The target is F0F1 ATP synthase subunit epsilon from Entomoplasmataceae.

Target sequence: MGLKLRIVTPNGRFINDKVVDIVNIQSIDGDMGILEHSIPIVTALKIGVVTFREKDVTTYVHVHRGIMETDGELCTIITERLYLVDANKQRLETPHHLS

Starting binder sequence: MDALERAWRRADLGTVEGATRILERMTDAREAQHAAGPSRRERRRFQRDARALVRRFVRVLLANQ

Structure prediction before any mutation:
Amino acid sequence: MGLKLRIVTPNGRFINDKVVDIVNIQSIDGDMGILEHSIPIVTALKIGVVTFREKDVTTYVHVHRGIMETDGELCTIITERLYLVDANKQRLETPHHLS
Amino acid sequence: MDALERAWRRADLGTVEGATRILERMTDAREAQHAAGPSRRERRRFQRDARALVRRFVRVLLANQ
């Protein structure tokens, strides 16, 4: 069992309830890593890179304005738009849905 | 209730333009509050309104699937 991640844009659900080990965000309240069982948090996102790790795979998502909310079991990010990047922040092909 | 709060409550989250606009306005307003040092009331209002926006955002999109 682990933290579930949900990422939604006005164009639809990019990620729906994916189990991840950690989500790292850049927020107006500082950079933070969200783990399972965290205290409830809601914050505004900076424009920048959100990452999440599933086992040994880290995915990098460039996000625009948005909000992150978590209850410690589900981490929800809503953002106006996003695209995938590699570890060097170079843009990758971005599908409509990433399961 | 101020104009920004009224605007987000009436936002058309069924369109890309409407959803994008309310996200921009809410985050810009929060960034401005944060820079100015928000009051206790302002911090609590953001928490309430941002949670509500997240829930509406997800609910509207789920209803359109």

Nothing here has been measured: every structure and every effect on binding is a computed prediction.

## Mutant 1

Q: The binder's Val58 rests on target Arg6, and its Gln65 grazes target Arg13. How would you describe the impact of Val58→Ser + Gln65→Asp on binding?

A: Negative, most likely. Asp65 gains a salt bridge to Arg13, but Ser58 only brushes target Arg6 and Thr76. Lost nonpolar packing may outweigh the new charge pair, though neither edit is tested alone. The starting sequence remains the working design.

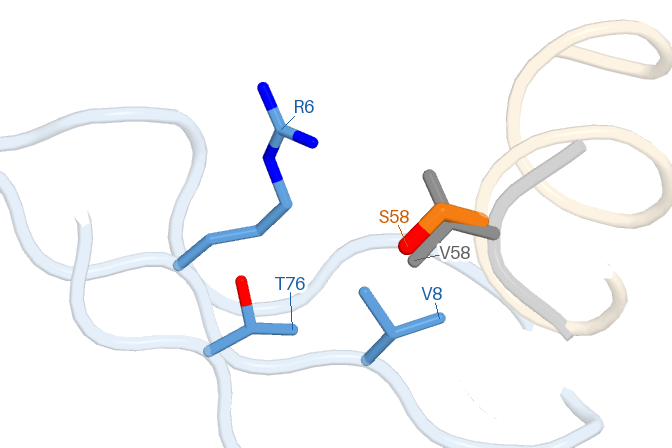
Val58→Ser near target Arg6, Val8 and Thr76, with the old side chain gray, the new one orange and target residues blue. Throughout, dashed lines are the polar contacts of just the one model drawn; the text counts only contacts that most of the models share.

## Mutant 2

Q: Binder Ile22, in the second helix, has no lasting contact with the target. Is Ile22→Met enhancing, neutral or detrimental for affinity?

A: Enhancing, by prediction, and Met22 joins the working design. It makes no lasting contact either, so the effect is presumably indirect, perhaps through how the helices settle. Binder Arg30 gains a salt bridge to target Asp29, and binder Val16 reaches target Asn11, while some packing elsewhere is lost.

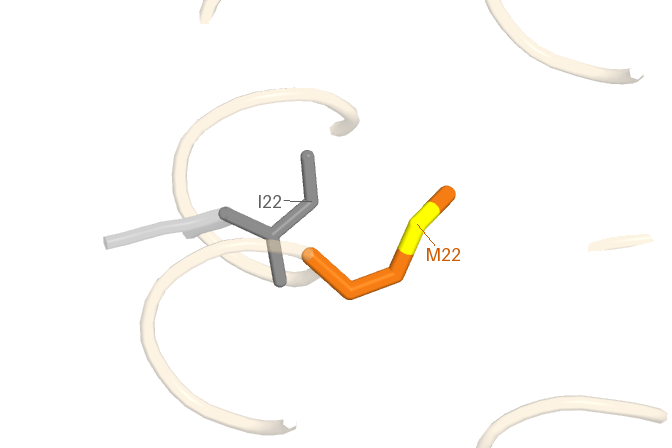
Ile22→Met, with no target residue near enough to draw.

## Mutant 3

Q: Binder Ala50, in the third helix, lightly touches target Val42. Is Ala50→Arg likely to strengthen binding?

A: No, it probably weakens it greatly, and we keep alanine. No reliable bound structure emerges. A long, charged side chain may simply not fit where the helix lies against this nonpolar surface.

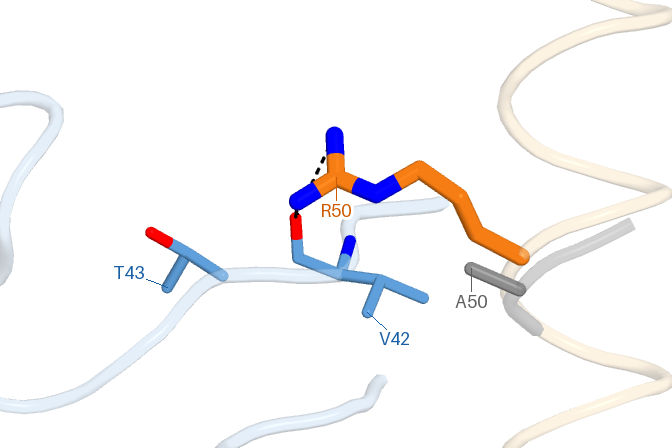
Ala50→Arg beside target Val42 and Thr43.

## Mutant 4

Q: Binder His34 lies against target Ile28 and hydrogen-bonds to its backbone and to target Asp29. What impact would you expect from His34→Pro?

A: Strongly negative, most likely, so histidine stays. Pro34 loses hold of that target loop. Proline cannot donate a hydrogen bond, and it may also distort the second helix.

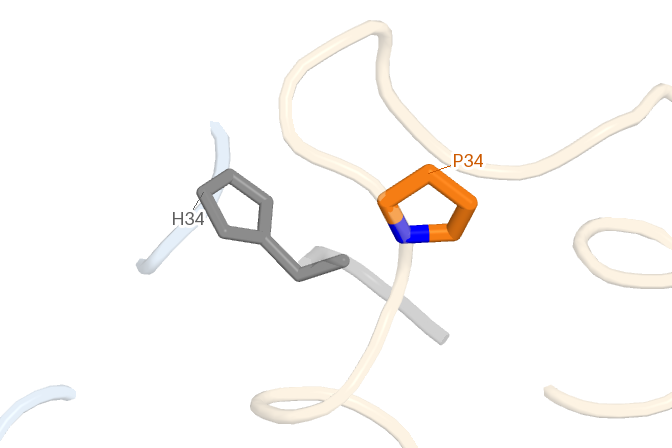
His34→Pro, with the old binder laid onto the new pose and no target residue close enough to show.

## Mutant 5

Q: Binder Glu31 touches target Ile28 and pairs with target Arg65, while binder Leu61 skims target Val8, Thr9, Pro10 and Ile78. Is Glu31→Gln + Leu61→Glu enhancing, neutral or detrimental?

A: Highly detrimental, as predicted, and both edits are dropped. The binder's placement becomes uncertain. Removing a salt-bridging charge and putting a charge beside nonpolar residues could each contribute.

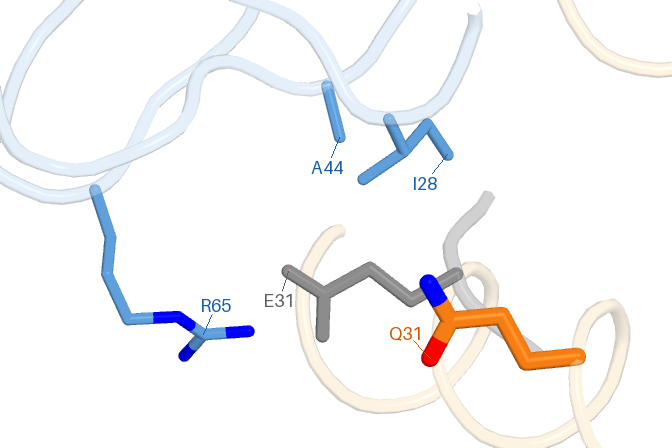
Glu31→Gln, overlaid on the working design's pose, with target Ile28, Ala44 and Arg65.

## Mutant 6

Q: Take binder Leu61 alone, with its light touch on target Val8, Thr9, Pro10 and Ile78. Is Leu61→Gln likely to strengthen binding?

A: No, it probably weakens it, so leucine stays. Yet Gln61 sits against Val8 and Pro10 and hydrogen-bonds to the target backbone at Thr9, Pro10 and Gly12. Those bonds may not repay the cost of stripping water from an amide.

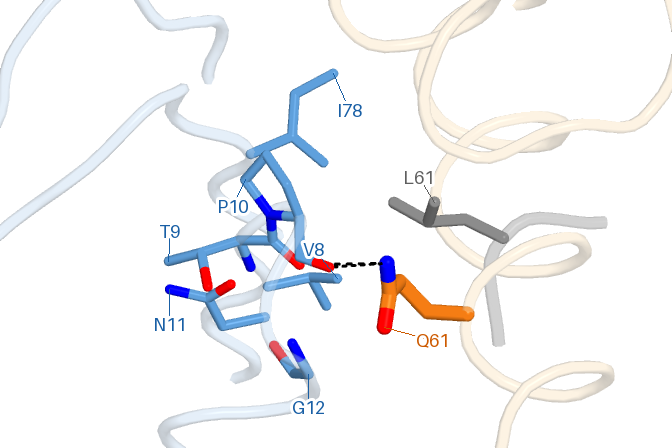
Leu61→Gln by target Val8 through Gly12, and Ile78.

## Mutant 7

Q: Binder Glu24 lies against the like-charged target Glu80, and binder Arg25 has no persistent target contact. How would you describe the impact of Glu24→Asp + Arg25→Leu?

A: Negligible, most likely, and neither is kept. Asp24 finds a salt bridge with target Arg65 but remains near Glu80, so repulsion may offset attraction. Leu25 stays out of the interface.

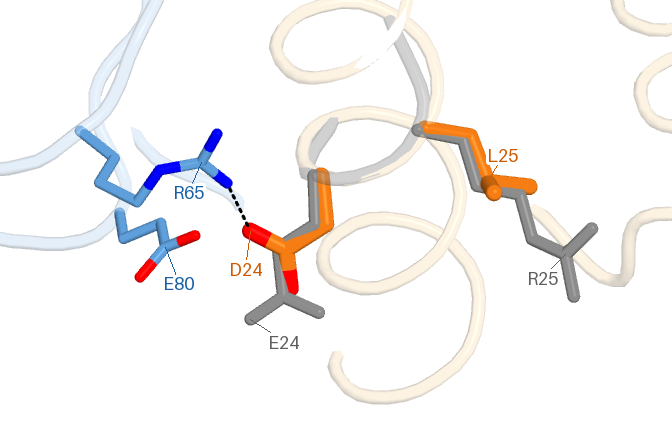
Glu24→Asp + Arg25→Leu, shown with target Arg65 and Glu80.

## Mutant 8

Q: Binder Arg55 touches target Glu69 and pairs with target Asp71. Binder Leu62 meets target Arg6 and Arg13, with a backbone hydrogen bond to the latter. How would you classify the effect of Arg55→Glu + Leu62→Ile on affinity?

A: Detrimental, in the prediction, so the working design stands. Glu55 loses contact, plausibly repelled by the acidic pair, and Ile62 only grazes Arg13. Either loss could be responsible.

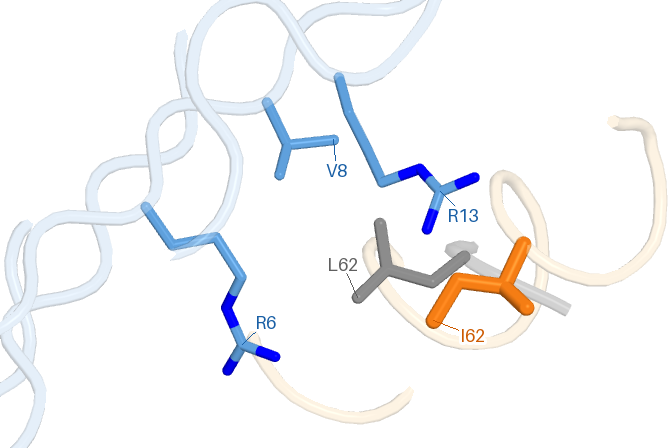
Leu62→Ile near target Arg6, Val8 and Arg13.

## Mutant 9

Q: Binder Glu31 contacts target Ile28 and Arg65, and binder Ala50 brushes target Val42. Is Glu31→Thr + Ala50→Arg likely to strengthen binding?

A: No, it probably weakens it sharply, and neither edit is kept. There is no dependable bound structure. Arg50 did this on its own, so we learn little about Thr31 except that it offers no rescue.

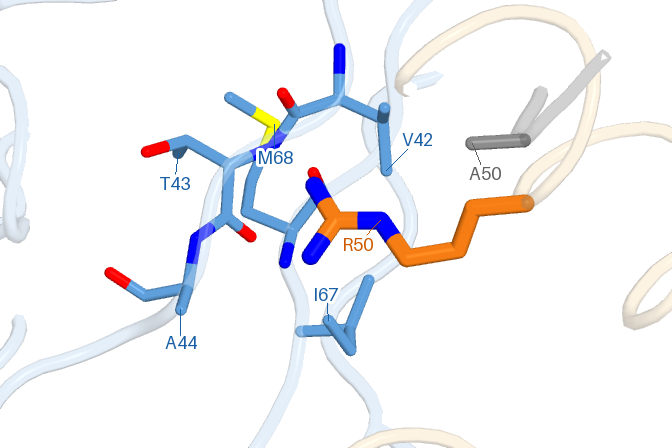
Ala50→Arg, superimposed on the working design's pose, near target Val42, Thr43, Ala44, Ile67 and Met68.

## Mutant 10

Q: Binder Val54 nestles against target Ile67 and Glu69. What is the impact of Val54→Leu on binding?

A: Negative, most likely, so valine remains. Leu54 keeps Glu69 and reaches target Thr76 and Ile78, but gives up Ile67. The longer side chain may nudge the binder out of position, as contacts also shift around target Pro10.

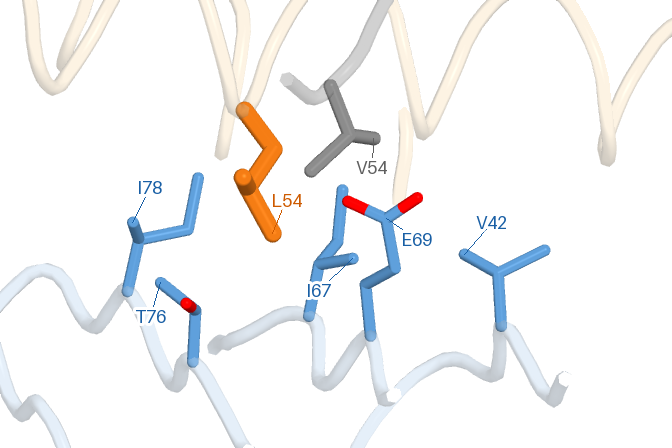
Val54→Leu among target Val42, Ile67, Glu69, Thr76 and Ile78.

## Mutant 11

Q: Binder Leu23 covers target Ile78, Thr79 and Glu80, and binder Ala50 just meets target Val42. Is Leu23→Ala + Ala50→Leu enhancing, neutral or detrimental?

A: Severely detrimental, by computation, and both are discarded. No convincing complex forms. Ala23 may leave a cavity, and Leu50 may crowd the interface as Arg50 seemed to, but we cannot separate the two.

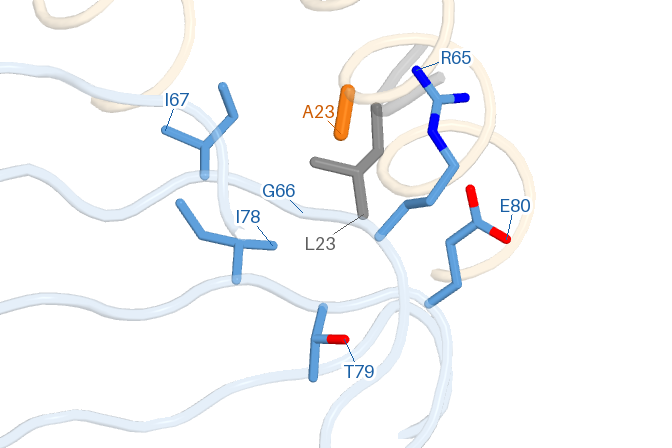
Leu23→Ala, placed on the working design's pose, with target Arg65 through Ile67 and Ile78 through Glu80.

## Mutant 12

Q: Binder Glu24 sits by target Glu80, and binder Arg55 engages target Glu69 and Asp71. Is Glu24→Met + Arg55→Val likely to strengthen binding?

A: No, it is probably neutral, and the working design is unchanged. Met24 lies along target Arg65 and Glu80 without charge repulsion, while Val55 loses contact. Either a gain cancels a loss, or neither position matters much.

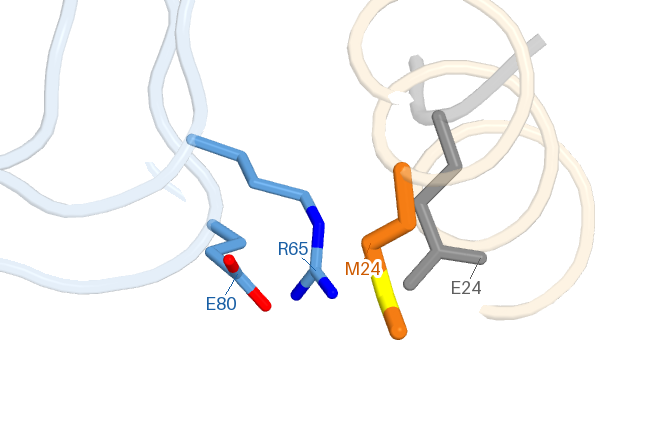
Glu24→Met beside target Arg65 and Glu80.

## Mutant 13

Q: Binder Thr27 touches target Arg65. Binder Arg30 lies on target Ile28, Thr43 and Ala44, pairs with Asp29 and hydrogen-bonds to the Val42 backbone. How would you describe the impact of Thr27→Ile + Arg30→Ala?

A: Positive, most likely, and both enter the working design. Ile27 spreads across target Arg65, Gly66 and Ile67, while Ala30 only brushes Ile28 and Ala44. Better nonpolar packing may explain it, or relief from accommodating a bulky arginine; neither edit can claim the credit alone.

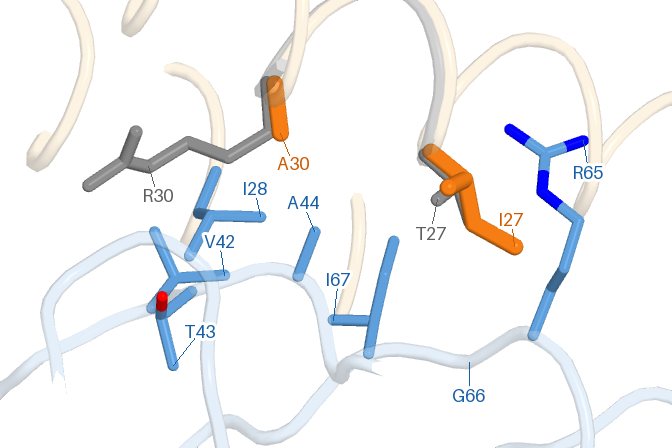
Thr27→Ile + Arg30→Ala, with target Ile28, Val42 through Ala44 and Arg65 through Ile67.

## Mutant 14

Q: Binder Val58 now rests on target Thr76 and Ile78. Is Val58→Ile enhancing, neutral or detrimental?

A: Neutral, as modelled, so valine stays. Ile58 touches the same residues, suggesting that the extra carbon is tolerated but has nothing useful to fill.

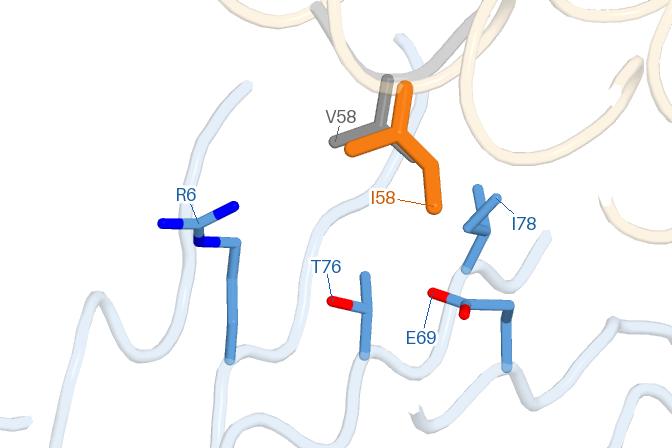
Val58→Ile near target Arg6, Glu69, Thr76 and Ile78.

## Mutant 15

Q: Binder Glu24 still faces the negative charge of target Glu80. Is Glu24→Arg likely to strengthen binding?

A: No, probably neutral, and it is not adopted. Arg24 does form a salt bridge with Glu80. Water may screen charges here, which would fit the little change seen in the Asp24 and Met24 mutants.

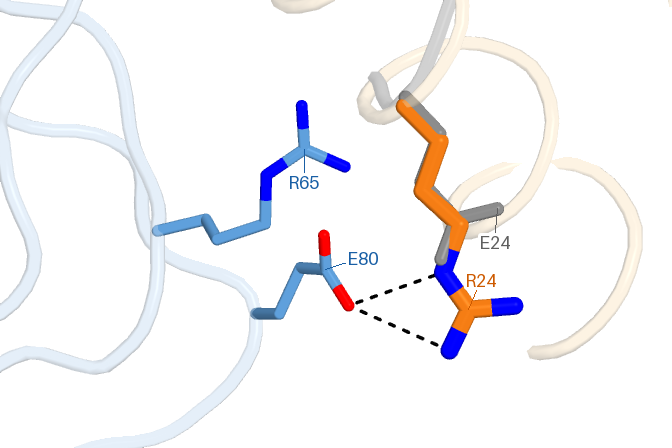
Glu24→Arg with target Arg65 and Glu80.

## Mutant 16

Q: Binder Phe57 leans on target Ile78. What impact does Phe57→Gln have on binding?

A: Negative, most likely, so we retain phenylalanine. Gln57 scarcely reaches Ile78, and binder Gln65 loses its hydrogen bonds to the backbone of target Thr9 and Arg13. The ring probably both covers Ile78 and steadies the binder's tail end.

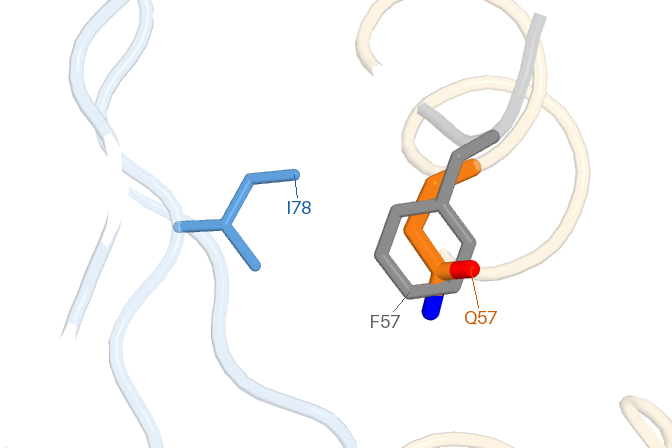
Phe57→Gln next to target Ile78.

## Mutant 17

Q: Binder Gln47 lies against target Ile41 and Val42 and hydrogen-bonds to the Val42 backbone. How would you classify the effect of Gln47→Tyr on affinity?

A: Detrimental, by prediction, and glutamine stays. Tyr47 still touches Val42 and hydrogen-bonds to target Asp29, but the backbone bond goes, and both it and binder Arg51 lose target Ile41. The amide seems to suit this strand better than a bulky ring.

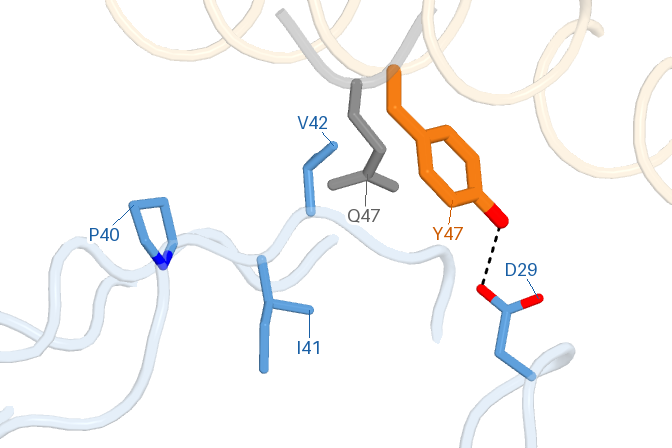
Gln47→Tyr among target Asp29, Pro40, Ile41 and Val42.

## What this target wants

The best design is mutant 13, carrying Ile22→Met + Thr27→Ile + Arg30→Ala. It is predicted to bind far better than the starting design, with a confidently modelled interface.

Final binder sequence: MDALERAWRRADLGTVEGATRMLERMIDAAEAQHAAGPSRRERRRFQRDARALVRRFVRVLLANQ

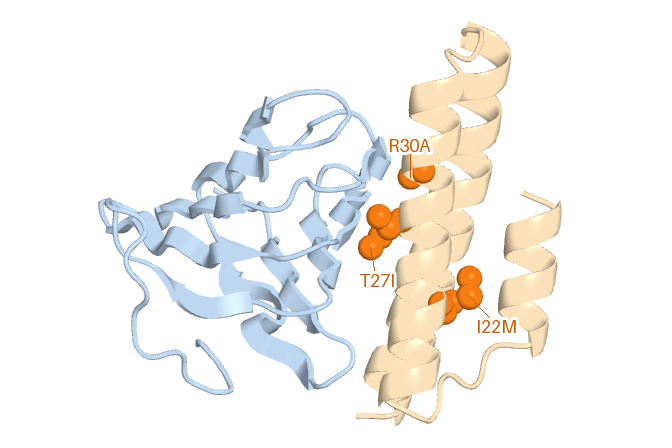
The final complex, with the target pale blue, the binder pale orange and side chains that differ from the start as orange spheres.

The predictions favor a closely fitted nonpolar center over target Ile67 and Ile78, made of binder Leu23, Ile27, Val54, Phe57 and either valine or isoleucine at 58. They also favor leucine at binder position 61, beside target Pro10, small alanines at 50 and (together with Ile27) at 30, and methionine at 22, away from the contact surface.

Around that center, they favor polar groups that meet the target's backbone: binder His34 at target Ile28, and binder Gln47 at target Val42. The modelled complex also pairs binder Asp28 and Glu31 with target Arg65, and binder Arg51 and Arg55 with target Glu69, though none of these is tested alone. Binder position 24 appears tolerant of either charge.

The predictions argue against extra bulk at binder positions 47, 50 and 54, proline at 34, and polar replacements at 57 and 61. Here, a new hydrogen bond or salt bridge is not enough by itself to improve predicted binding.